# Side-chain preferences of a minibinder against NADH dehydrogenase subunit 9

## The starting design and its interface

The starting design is a 64-residue, five-stranded minibinder modelled against subunit 9 of NADH dehydrogenase from Alphaproteobacteria. All structures and binding effects described here are computed, and none is measured.

Starting binder: NRIEYEVFEFYDDDGRPVRALIIYDDDGKTIIMILVANDDGILIFVEYYNDDRITLRIRRFPLR

Target: MSADRGIPDLNNALADALAAIPGVASVVERDGALWADAPLLEVEAMAAAMAGLGIRLGTVTAIPHAGDAESTVIYHYIDEHRVINVKTRTRNGALASLAPFVRAASWAEREIRDLFAVEFPGHPNPVPLIRPDGIDTATLREAMCRPATVTRKPASPLASPSAPRPVARS

Binder strand 1 pairs with the backbone of a long target loop at T149, V150 and R152. Binder residues L21, I23, L35 and L43 cover a helical patch that includes target L140, A143 and M144. Binder loop residues I42, F61 and P62 rest on the target's strands. Each candidate is made from the template, meaning the best design so far, and compared with it.

## Strand 1 and the loops facing the target's strands

The first candidate is Y5I+F10Y. Binder Y5 lies against target T139, A143 and R146 and hydrogen-bonds to R146, while F10 touches target R152. Introducing the pair increases predicted affinity, and it becomes the template. In a shifted pose, I5 meets target T139, L140 and A143 and bonds to R146 through its backbone, Y10 reaches target K153 and L158, and binder E4 and E6 form salt bridges with target R169. Isoleucine may suit the nonpolar helical patch, but neither mutation is tested alone.

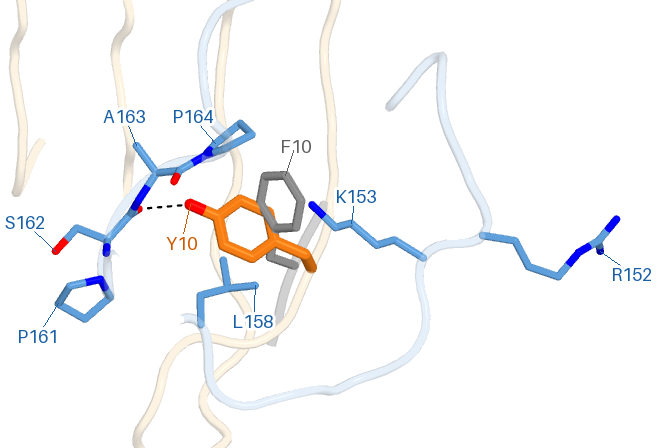
F10Y near target R152, K153 and L158, with the old side chain in gray, the new one in orange and target residues in blue. In every panel, a dashed line is a polar contact in that particular model; the description keeps to bonds found in a majority of the models.

I34M+I42A alters binder I34, which has no stable target contact, and I42, which sits among target T61, I63, I74 and H76. In the predictions, this mutant looks like a large step backward. A42 retains only I63, M34 grazes target P154, and the binder moves, losing both salt bridges to R169. Alanine probably leaves the site underfilled, although M34 may share the responsibility.

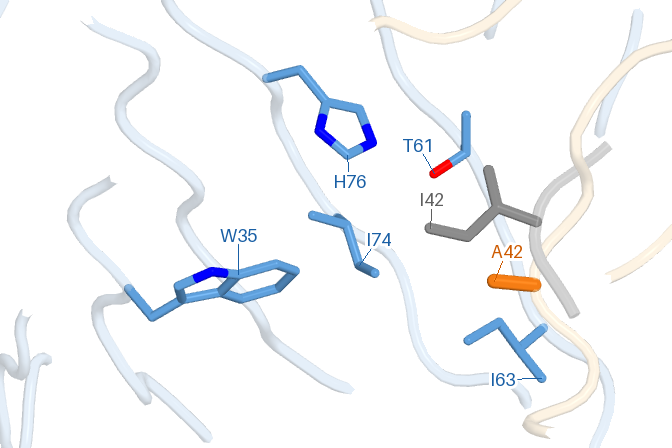
I42A among target W35, T61, I63, I74 and H76.

I42M replaces the same isoleucine with a longer, unbranched side chain. This mutation is expected to weaken the complex. M42 keeps target T61 and H76 but not I63 or I74, and the pose again shifts at the cost of the R169 salt bridges. Together with the alanine result, this suggests that the site needs isoleucine's branched shape as well as its hydrophobicity.

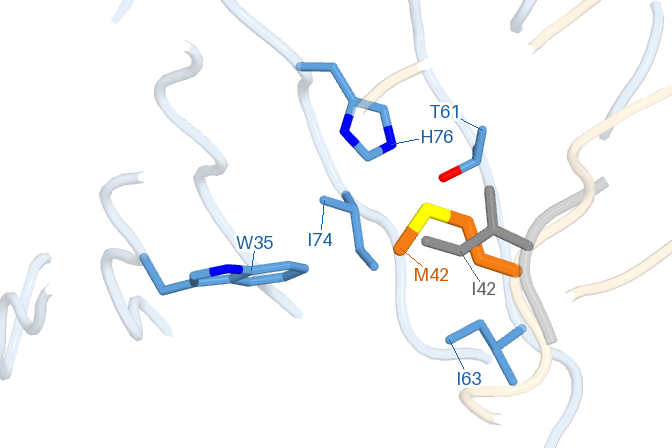
I42M among target W35, T61, I63, I74 and H76.

P62F changes a proline near the binder's C-terminus that touches only target I78 in the template. Introducing it raises modelled affinity, and the template becomes Y5I+F10Y+P62F. F62 spreads over target G58, T59, I78 and V83, while binder Y48 gains packing and a hydrogen bond with target E111. The aromatic ring plausibly buries strand surface that proline leaves exposed.

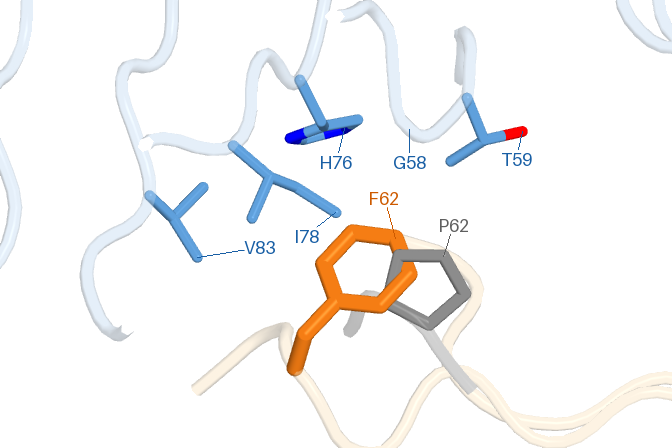
P62F beside target G58, T59, H76, I78 and V83.

## Strand 1 and the target's long loop

F8Y+F45I changes binder F8, which contacts target V150 and P154, and F45, which contacts target P161. The mutant looks about even with the template in predicted binding. Y8 keeps both partners, so its hydroxyl appears to be tolerated. I45 has no lasting contact and binder Y48 loses target E111, with no evident net cost.

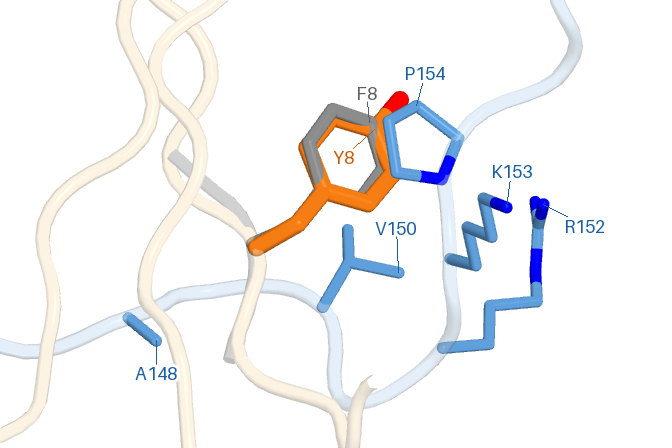
F8Y near target V150, R152 and P154.

E9K reverses the charge of a binder residue that touches target A148 and pairs with the backbone of V150 and R152. The complex is expected to remain about as stable. The pose shifts, K9 pairs with target T149 instead, and binder E47 gains a salt bridge to target R165. A position that works mainly through its backbone may be fairly indifferent to charge.

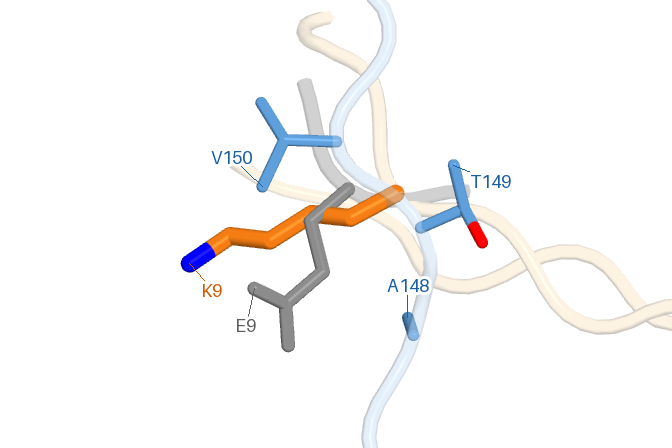
E9K beside target A148, T149 and V150.

D52G removes the side chain of a binder loop residue with no regular partner on the target. Introducing it leaves predicted affinity essentially unchanged. G52 also lacks a partner, which may explain the result, although the pose moves and binder F8 and Y10 lose some contacts with the long loop.

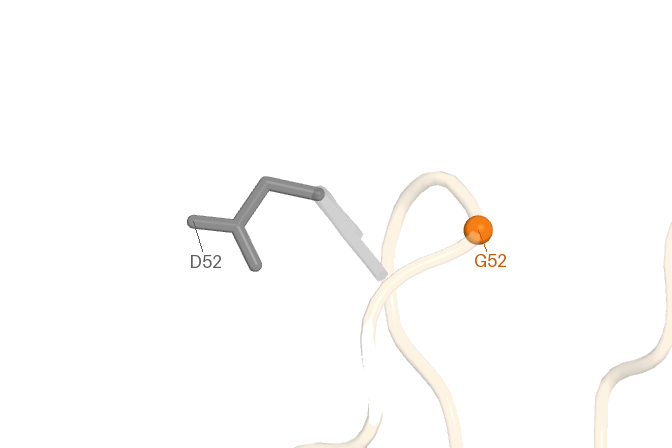
D52G, with the old binder laid onto the new pose and no target residue close enough to draw.

Y10E+L21F replaces binder Y10, here against target R152, K153 and P154, and L21, against target A143 and M144. By prediction, the mutant looks like neither a gain nor a loss. E10 hydrogen-bonds to target S156, F21 keeps only M144, and in the altered pose binder R19 reaches target A148 while strand 1 loses some backbone bonds. These exchanges may roughly cancel.

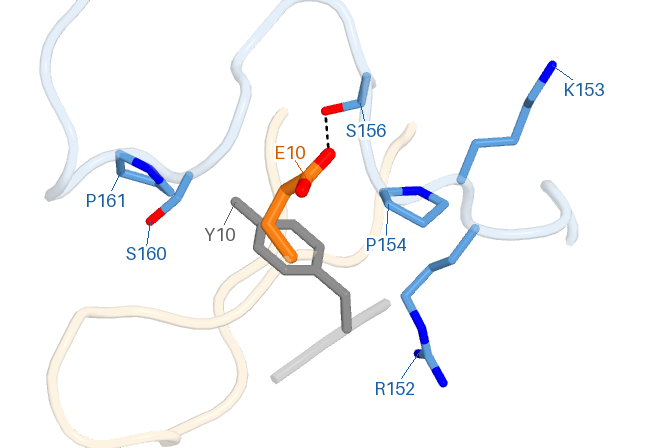
Y10E near target R152, K153, P154 and S156.

E9H puts histidine in place of the glutamate that lies along target A148, V150 and R152. The mutation is expected to leave the strength of the complex much the same. H9 keeps the backbone pairing with V150, and binder R57 gains contact with target P161. As with lysine, the side chain here seems to matter little.

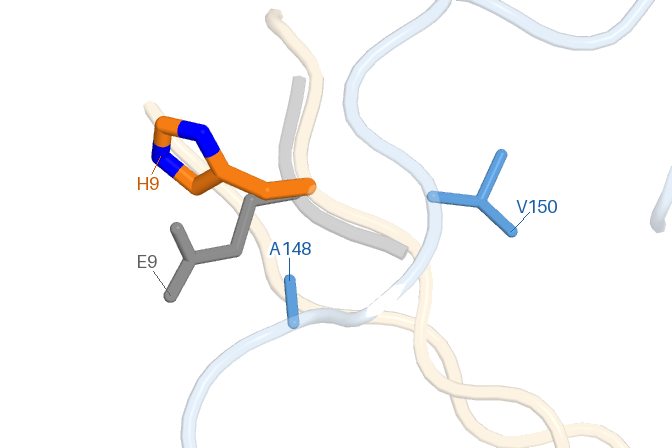
E9H beside target A148 and V150.

## Strand 4 and the binder's loops

D13Q+I44F changes a binder loop residue and a strand 4 residue, neither in steady contact with the target. Introducing them sharply decreases predicted affinity. No reliable bound pose emerges, so contacts cannot explain the result. The bulkier residue at 44 or the loss of the loop aspartate might disturb the binder's own fold.

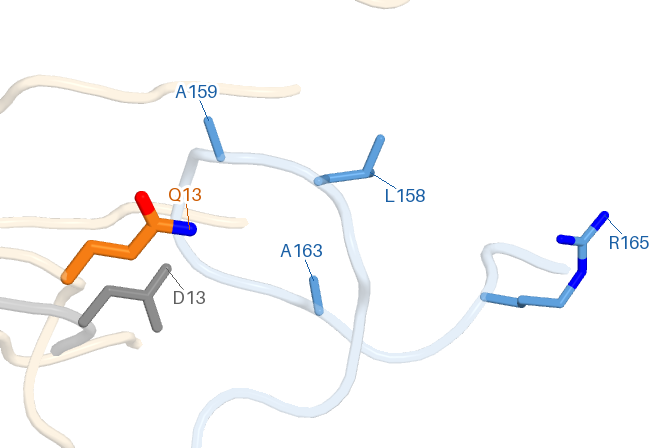
D13Q with target L158, A159, A163 and R165.

I44T+F62I makes position 44 more polar and replaces the binder ring that covers target G58, T59, I78 and V83. The mutant looks like a step backward in modelled binding. T44 makes no stable contact, I62 touches only target H76, and the shifted binder loses the contacts of its D25 and I32 with target R131. Loss of the ring is a plausible cause, in line with P62F, but both candidates that alter I44 fare poorly, so that mutation may also contribute.

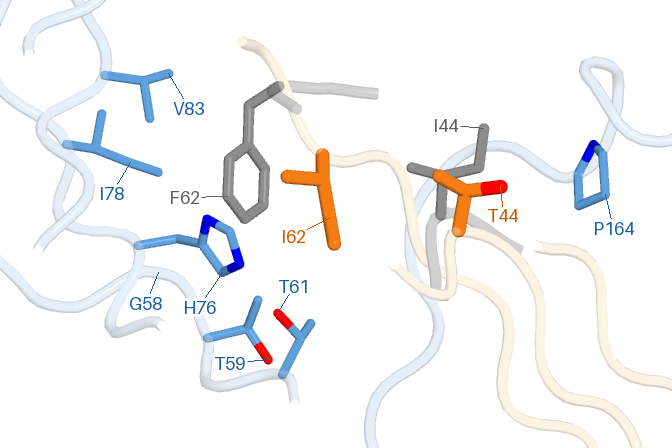
I44T+F62I with target G58, T59, H76, I78, V83 and P164.

## Strands 1 and 2 along the helical patch and long loop

I23V shortens a binder side chain that rests on target L140. The complex is expected to be about as strong as before. V23 only brushes L140, but binder I5 and L35 also lie by that leucine and may make the lost packing dispensable.

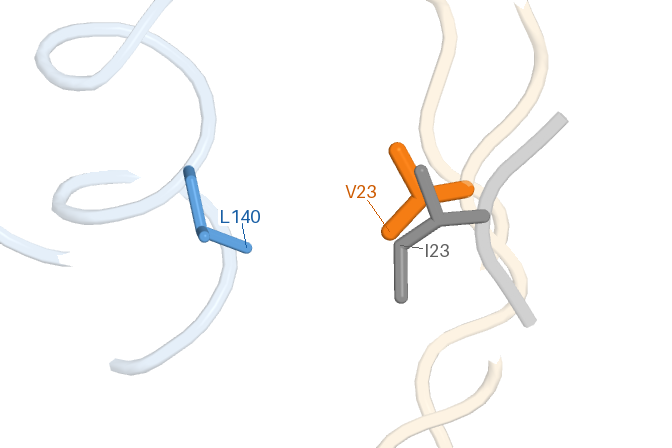
I23V beside target L140.

F8Y+E9Y places tyrosines where binder F8 meets target V150 and P154, and where E9 runs along target A148, V150 and R152. Introducing both leaves computed affinity about the same. Y8 has no persistent contact, and Y9 only skims A148 and V150. The contacts do not explain why these losses cost so little.

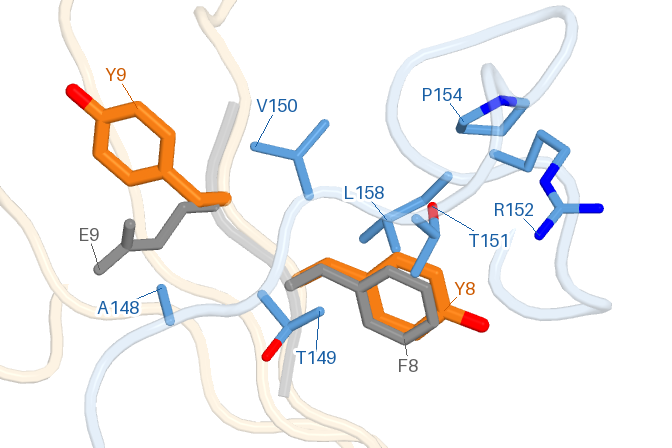
F8Y+E9Y along target A148, V150, R152 and P154.

A20E+D52G combines a mutation of binder A20, which lightly touches target P154, with glycine at the noncontacting position 52. In the predictions the mutant looks like an improvement, and both mutations join the template. E20 lies at the edge of contact with target P157 and R165, as does G52 with target V167. Binder I31 gains packing and backbone pairing with V167, while F8 trades target P154 for R152. Because D52G alone is neutral, A20E probably contributes, by itself or together with the glycine. Its negative charge may help position this arginine-rich part of the target, although E20 forms no salt bridge with it.

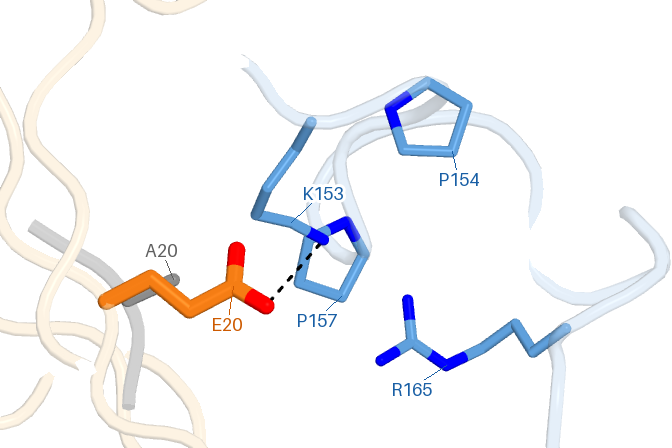
A20E near target K153, P154, P157 and R165.

I23Y puts a large aromatic residue at the binder position that rests on target L140. It is expected to leave the complex about equally stable. Y23 contacts target I135 instead and hydrogen-bonds to the backbone of D136, which may offset the lost packing. With the valine result, this suggests a permissive position.

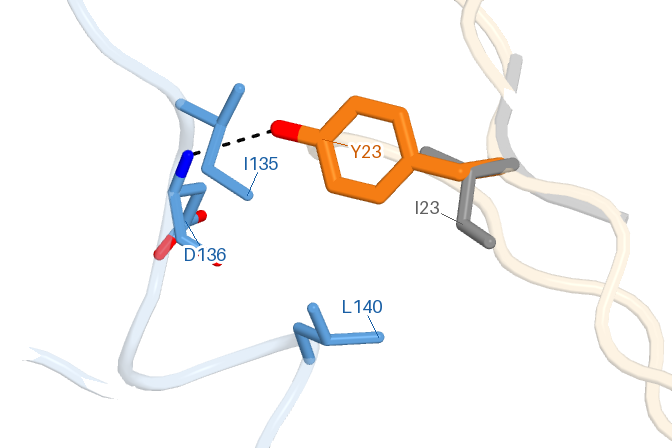
I23Y near target I135, D136 and L140.

I3L+V7T changes binder I3, on target D136 and T139, and V7, which touches target R146 and A148 and pairs with T149. Introducing the pair makes no clear difference to predicted affinity. L3 adds target I135 and a backbone hydrogen bond to D136, T7 gives up R146 but adds pairing with target V150, and binder R2 forms a salt bridge with target E142. The added polar contacts may do little more than replace bonds to water.

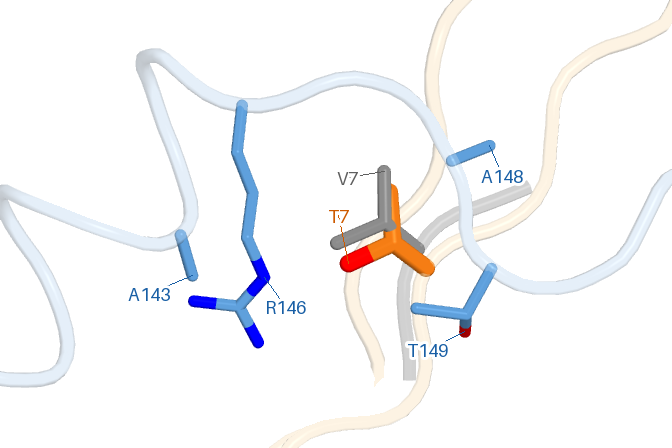
V7T near target A143, R146, A148 and T149.

## The interface as a whole

The best design of the series is Y5I+F10Y+A20E+D52G+P62F. It is predicted to bind far better than the starting design, and its interface is modelled with confidence.

Final binder: NRIEIEVFEYYDDDGRPVRELIIYDDDGKTIIMILVANDDGILIFVEYYNDGRITLRIRRFFLR

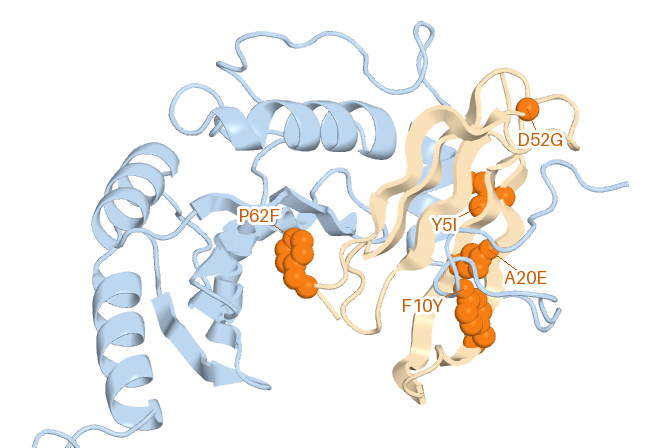
The final complex, with the target in pale blue, the binder in pale orange and side chains that differ from the start as orange spheres.

The predictions favor well-fitted hydrophobic side chains against the target's strands, where single mutations give the clearest evidence. Binder position 42 prefers branched isoleucine beside target T61, I74 and H76, and position 62 prefers phenylalanine across target T59, I78 and V83. Nonpolar binder residues I5, L21, L35 and L43 cover the helical patch around target L140 and M144, though their individual contributions are not isolated.

Along the target's long loop, the favored design combines backbone pairing through binder V7, K29 and I31 with acidic side chains: E4 and E6 at target R169, and E20 and E47 near target R165. Binder positions 3, 7, 8, 9 and 23 accept the substitutions tried with little predicted effect, so extra contacts alone do not mark a better design. The predictions argue against shrinking or unbranching I42 and, less certainly because the mutations come in pairs, against replacing I44 or removing the ring at 62.